Q: What is the target, and where does the binder sit?

A: It is a small ubiquitin-related modifier (SUMO) from Papaver, and the binder is a nanobody. The site spans an exposed strand edge, the neighbouring helix and nearby loops. All structures and binding outcomes here are computed, not measured.

Q: These are the sequences, numbered sequentially rather than by an antibody scheme.

Target: MAGVTNVVKVEANKPDAVEPATHINVKIRSNGNVPEYSFRVKRSAPMKKLMDAYGEASKIDIRTIKFLFDGKLLKPVNTPDQLELEDGDEIQVVEGMIGG

Starting binder, the first incumbent: QVQLVETGGGLVQPGGSLRLSCAASGFNIEDHRFGWARQVPGKGLEWVSYIYDDDVTGYQDSVKGRFTISRDNAKSTVYLQMNSLKPEDTAVYYCATGPLSSSGYGIPYSWGQGTQVTVSS

Is predicted binding diminished by editing Ser103 to Pro, in the binder's CDR3?

A: Yes, diminished. The serine hydrogen-bonds to target Asp52, whereas this candidate has no reliable pose. Proline removes the hydroxyl and restricts the backbone, and either could matter.

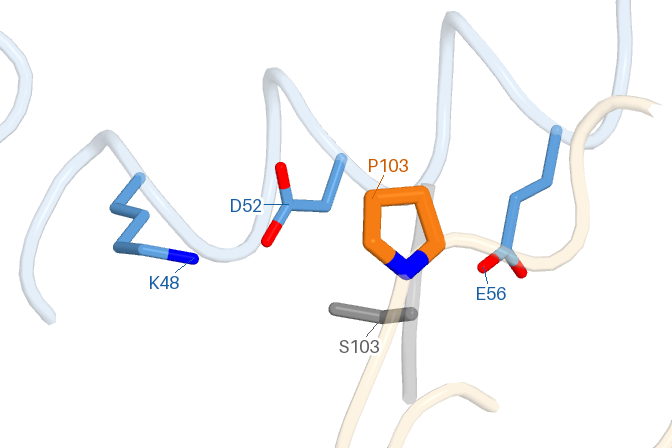
Ser103 to Pro near target Lys48, Asp52 and Glu56, with the old side chain gray, the new one orange and target residues blue. The close-ups each come from a single predicted structure, whose polar contacts are dashed; the discussion ignores those that don't recur across predictions.

Q: What is the expected binding outcome of Arg33 to Ser, in CDR1?

A: Probably much diminished binding. The arginine lies against Glu56 on the target helix and forms a salt bridge with it. Serine has neither the reach nor the charge, which may be why no convincing complex emerges.

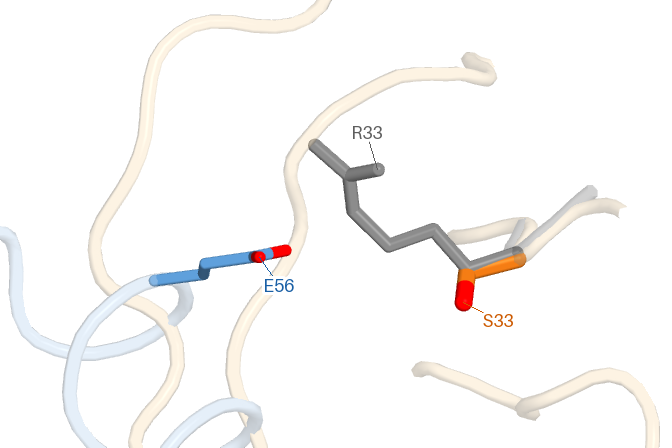
Arg33 to Ser, overlaid on the incumbent's pose, with target Glu56.

Q: Does Ser103 to Tyr reduce predicted affinity?

A: Yes, sharply. Tyrosine keeps a hydroxyl, but on a bulky ring far from where serine meets target Asp52, and the docking becomes uncertain. With proline also losing, a small, adaptable residue seems to suit this spot.

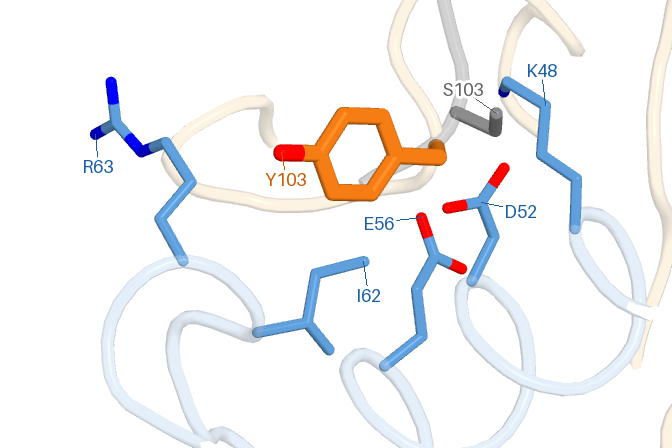
Ser103 to Tyr near target Lys48, Asp52, Glu56, Ile62 and Arg63.

Q: Is Gly58 to Ser, in CDR2, tolerated without loss of predicted affinity?

A: No, much is lost. The glycine only grazes target Ser38 and Phe39, yet the candidate finds no dependable pose. Glycine's neighbours pair with the target strand through their backbones, so there may be no room for a side chain.

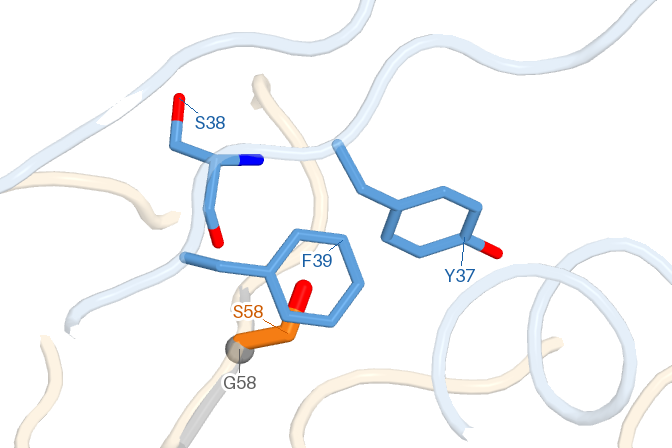
Gly58 to Ser, overlaid on the incumbent's pose, with target Tyr37, Ser38 and Phe39.

Q: Up, down or flat: how does Tyr52 to Arg, in CDR2, affect modelled binding?

A: Far down. The ring rests on Lys49, Asp52 and Ala53 of the target helix, while the arginine candidate has no trustworthy placement. It plausibly suffers from trading a flat packing surface for a positive charge beside that lysine.

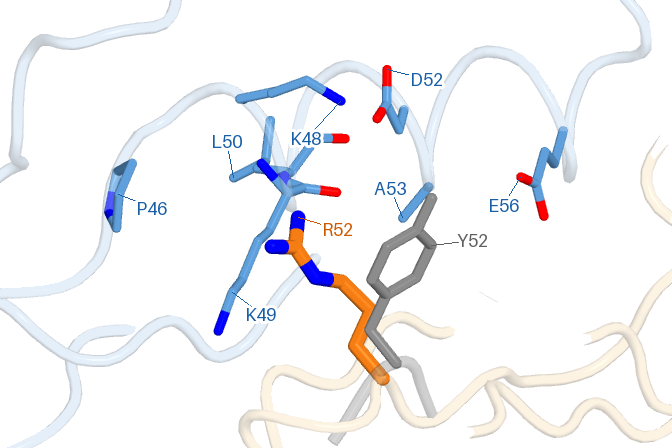
Tyr52 to Arg, overlaid on the incumbent's pose, with target residues including Lys49, Asp52 and Ala53.

Q: Is predicted binding diminished in the Gly58 to Leu candidate?

A: Yes, greatly. Glycine's light touch on the target strand again gives way to an unresolved pose. A small polar residue and a larger hydrophobic one both lose, suggesting that the position needs glycine's size or backbone freedom.

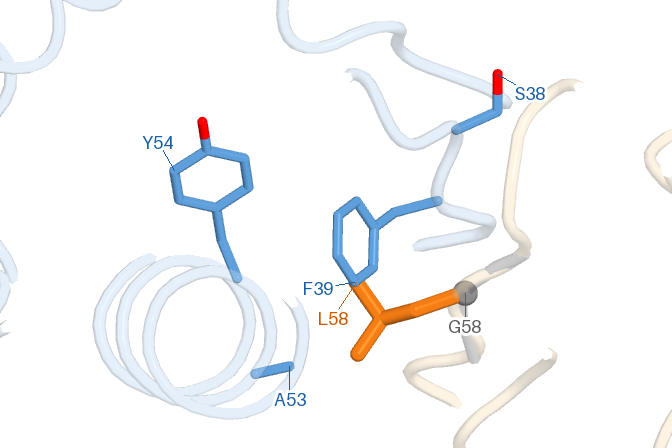
Gly58 to Leu, overlaid on the incumbent's pose, with target Ser38, Phe39, Ala53 and Tyr54.

Q: What is the expected outcome of Tyr59 to Ile, in CDR2?

A: Probably much improved binding, and this candidate becomes the incumbent. Isoleucine keeps tyrosine's backbone hydrogen bond with target Ser38 and adds packing against that residue. Binder Lys64 also gains a hydrogen bond to the same serine. Beta-branched side chains favor strand geometry, which may help the pairing.

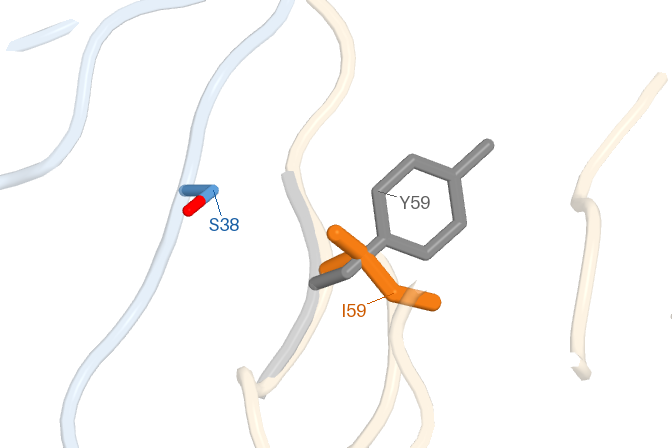
Tyr59 to Ile beside target Ser38.

Q: Does Val56 to Pro, in CDR2, reduce predicted affinity?

A: Yes, severely. Valine packs against target Val41 and Lys49, but proline keeps only the lysine. Binder Asp54 also loses its bond to target His23, and binder Asp55 loses its backbone pairing with target Lys42 and its contact with Ala45. Proline apparently distorts the whole stretch.

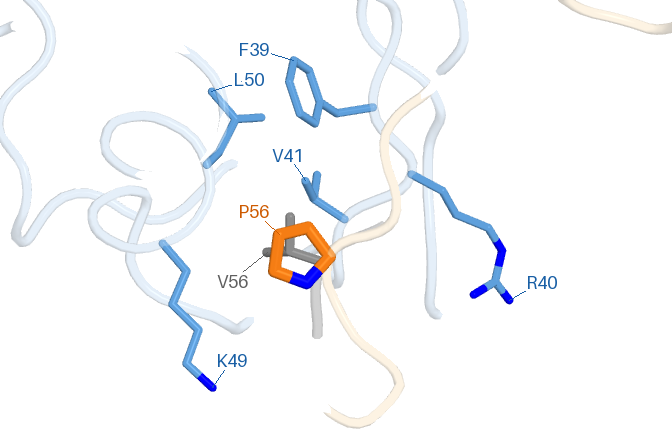
Val56 to Pro among target Phe39, Arg40, Val41, Lys49 and Leu50.

Q: Is Asp54 to Thr, in CDR2, tolerated?

A: Yes, with predicted affinity about unchanged, so the incumbent stays. Both residues bond to target His23 through their backbone, which probably explains the tolerance. A new hydrogen bond from binder Trp47 to the backbone of target Glu56 brings no clear benefit.

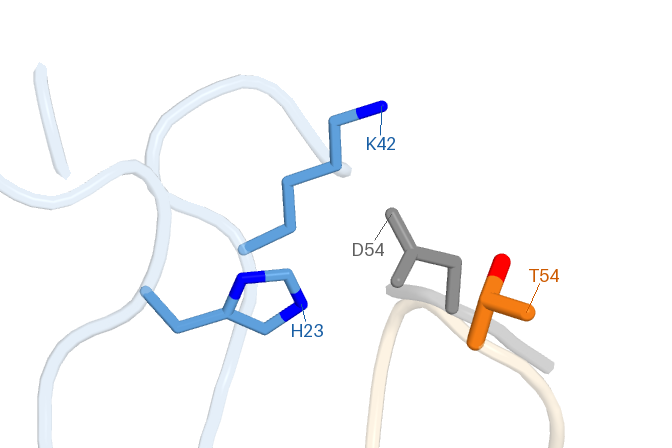
Asp54 to Thr near target His23 and Lys42.

Q: Up, down or flat for predicted binding with Asp53 to Ala, in CDR2?

A: Steeply down. The aspartate contacts target Lys49 and forms a salt bridge with it. With alanine the pose is uncertain, suggesting that this charge pair helps anchor the loop.

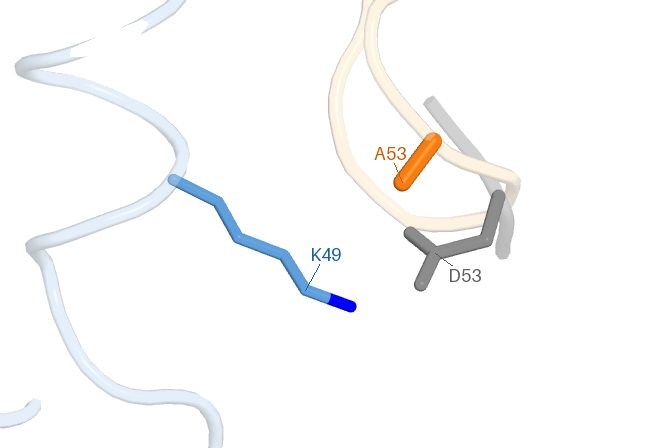
Asp53 to Ala beside target Lys49.

Q: Is modelled binding diminished by Gly104 to Pro, in CDR3?

A: Yes, diminished. Glycine's backbone hydrogen-bonds to target Glu56, whereas proline, lacking an amide hydrogen, merely rests against target Asp52 and Glu56. Binder Ser103 also loses its bond to that aspartate, and binder Tyr105 leaves target Lys59 and Ile60. The new packing seems a poor trade.

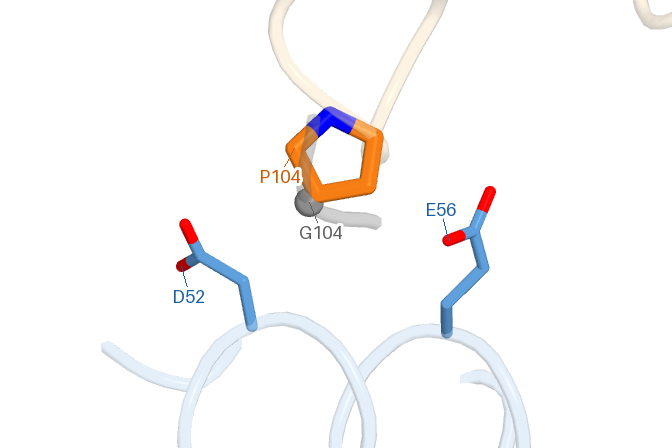
Gly104 to Pro near target Asp52 and Glu56.

Q: What is the expected outcome of Asp54 to Glu?

A: Probably improved binding, making this the incumbent, with Ile59 carried along. The backbone bond to target His23 persists, while binder Ser103 loses its bond to target Asp52, which therefore looks dispensable. The contacts do not explain the gain.

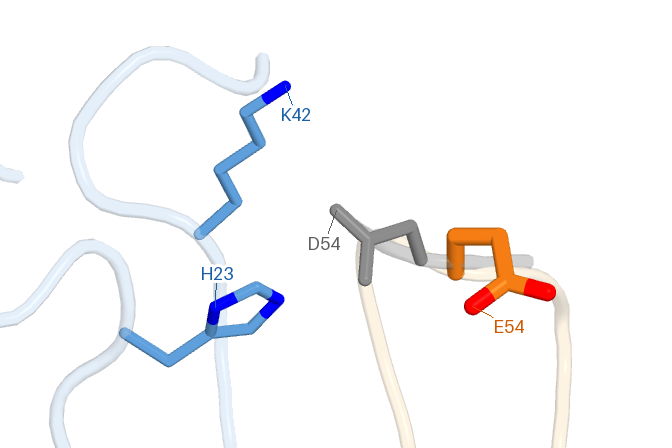
Asp54 to Glu near target His23 and Lys42.

Q: Does Tyr109 to Arg, in CDR3, reduce predicted affinity?

A: Yes, it reduces it. Tyrosine hydrogen-bonds to target Glu56, but arginine makes no lasting contact with the target. An opposite charge seems of little use unless it is positioned to reach its partner.

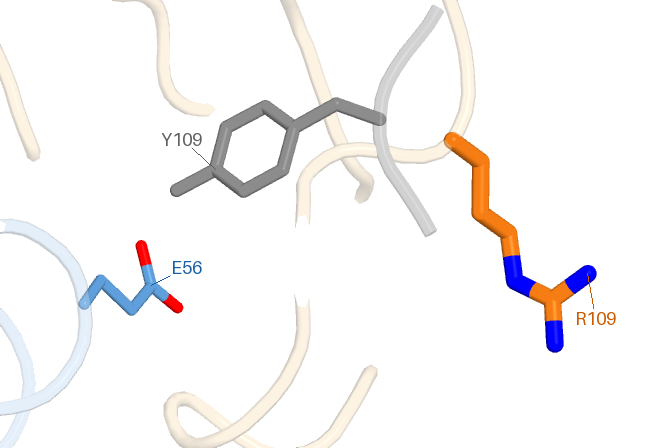
Tyr109 to Arg near target Glu56.

Q: Is reverting Ile59 to Tyr tolerated without loss of predicted affinity?

A: No, the loss is large. The backbone bond with target Ser38 survives, but the packing on it goes. In the binder's framework, Trp47 loses a bond to target Tyr37, Gln60 its contact with target Pro35, and Asp61 a bond to the backbone of target Ser38. Isoleucine appears to help this whole region settle against the strand.

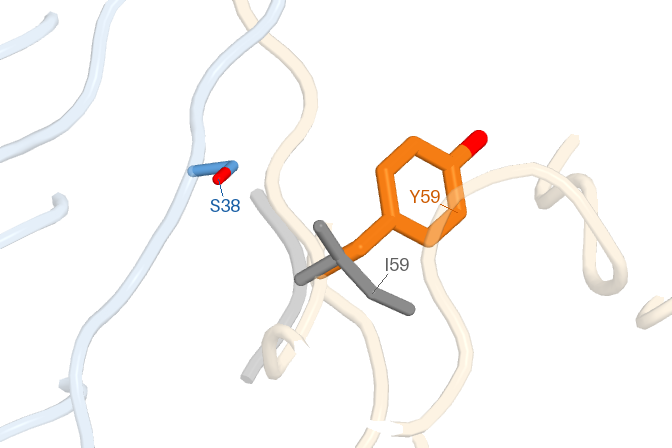
Ile59 to Tyr beside target Ser38.

Q: Up, down or flat: how does Val56 to Ile affect modelled binding?

A: Down. Isoleucine keeps valine's contacts with target Val41 and Lys49 and also reaches Leu50, so no lost contact accounts for the drop. The extra carbon may crowd a space that valine already fills.

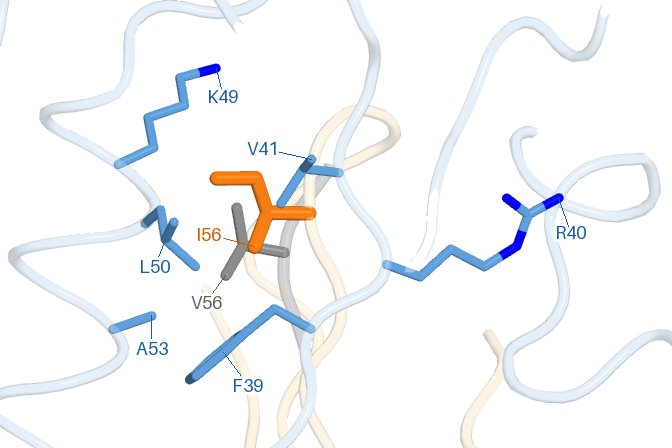
Val56 to Ile among target residues including Val41, Lys49 and Leu50.

Q: Is predicted binding diminished by Thr57 to Lys, in CDR2?

A: Yes, heavily. Both residues pair with the backbone of target Arg40, so the contacts leave this unexplained. Lysine may be repelled by that arginine, or may support the strand less well than beta-branched threonine.

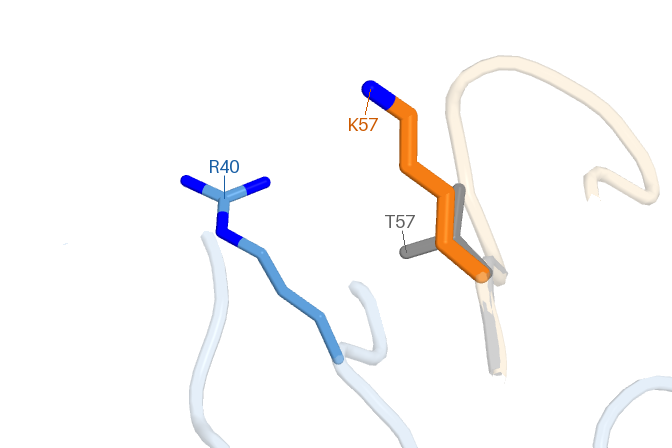
Thr57 to Lys beside target Arg40.

Q: What is the expected outcome of Val56 to Pro now that the incumbent carries Glu54?

A: Probably much diminished binding, as before. Proline keeps target Lys49 but loses Val41, and binder Glu54 loses its bond to target His23. Binder Arg33 and Tyr50 also stop packing on target Glu56 and Ala53, respectively, so the disturbance seems to spread along the helix.

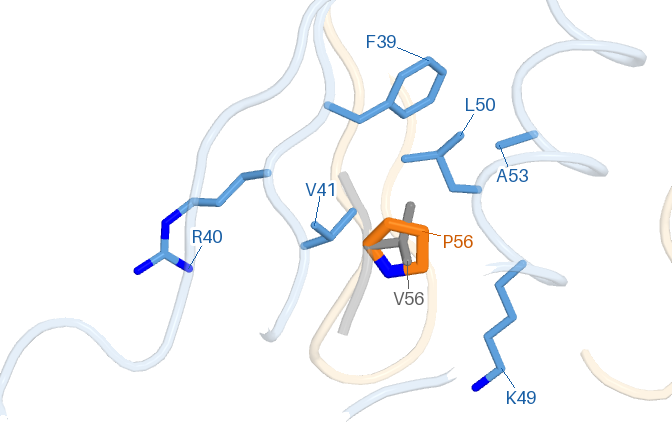
Val56 to Pro among target residues including Val41, Lys49 and Ala53.

Q: Does Arg33 to Ser reduce predicted affinity in this incumbent?

A: Yes, by a wide margin. The salt bridge and packing with target Glu56 vanish, and serine holds no stable contact. Binder Tyr50 loses its bond to that glutamate too, and binder Val56 shifts from target Val41 to Leu50. New contacts, from binder Tyr52 to target Asp52 and binder Ile107 to target Glu56, evidently do not compensate.

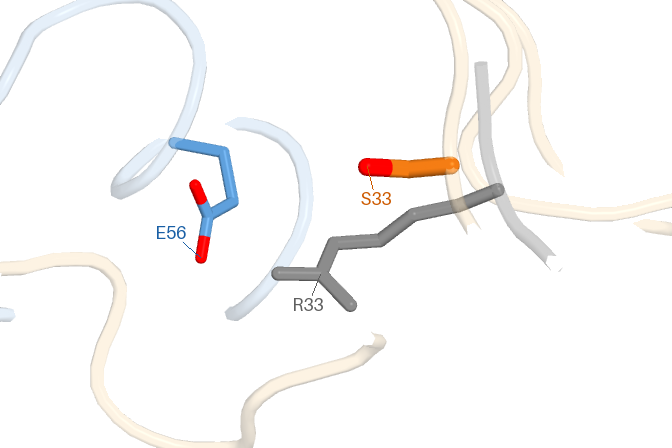
Arg33 to Ser near target Glu56.

Q: Which design is best overall?

A: The one carrying Tyr59 to Ile and Asp54 to Glu. It is predicted to bind far better than the start, with a confidently modelled interface.

Its sequence: QVQLVETGGGLVQPGGSLRLSCAASGFNIEDHRFGWARQVPGKGLEWVSYIYDEDVTGIQDSVKGRFTISRDNAKSTVYLQMNSLKPEDTAVYYCATGPLSSSGYGIPYSWGQGTQVTVSS

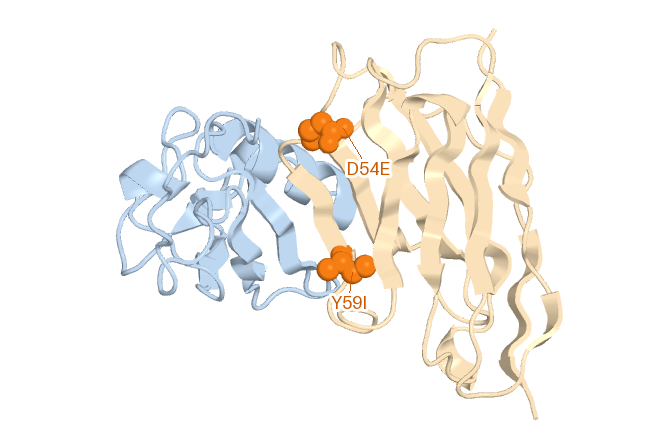
The final complex, with the target pale blue, the binder pale orange and the edited side chains, Glu54 and Ile59, as orange spheres.

Q: What does this target want from a binder?

A: The predictions favor a CDR2 that extends the target's sheet, with binder Asp55, Thr57 and Ile59 pairing through their backbones with target Lys42, Arg40 and Ser38. Along that stretch they prefer compact, beta-branched side chains at binder positions 56, 57 and 59, specifically valine, threonine and isoleucine, and glycine at 58. Position 54 is more forgiving, with glutamate the best of those tried.

On the helix, they favor acidic binder residues facing target Lys49, notably Asp53, with the aromatic Tyr52 packed alongside. Target Glu56 is best met by the charge of binder Arg33 and hydrogen bonds from Tyr50, Tyr109 and the backbone of Gly104.

They disfavor removing the salt bridges of binder Arg33 and Asp53, proline at 56, 103 or 104, extra bulk at 56, 58, 59 or 103, and positive side chains at 52, 57 or 109.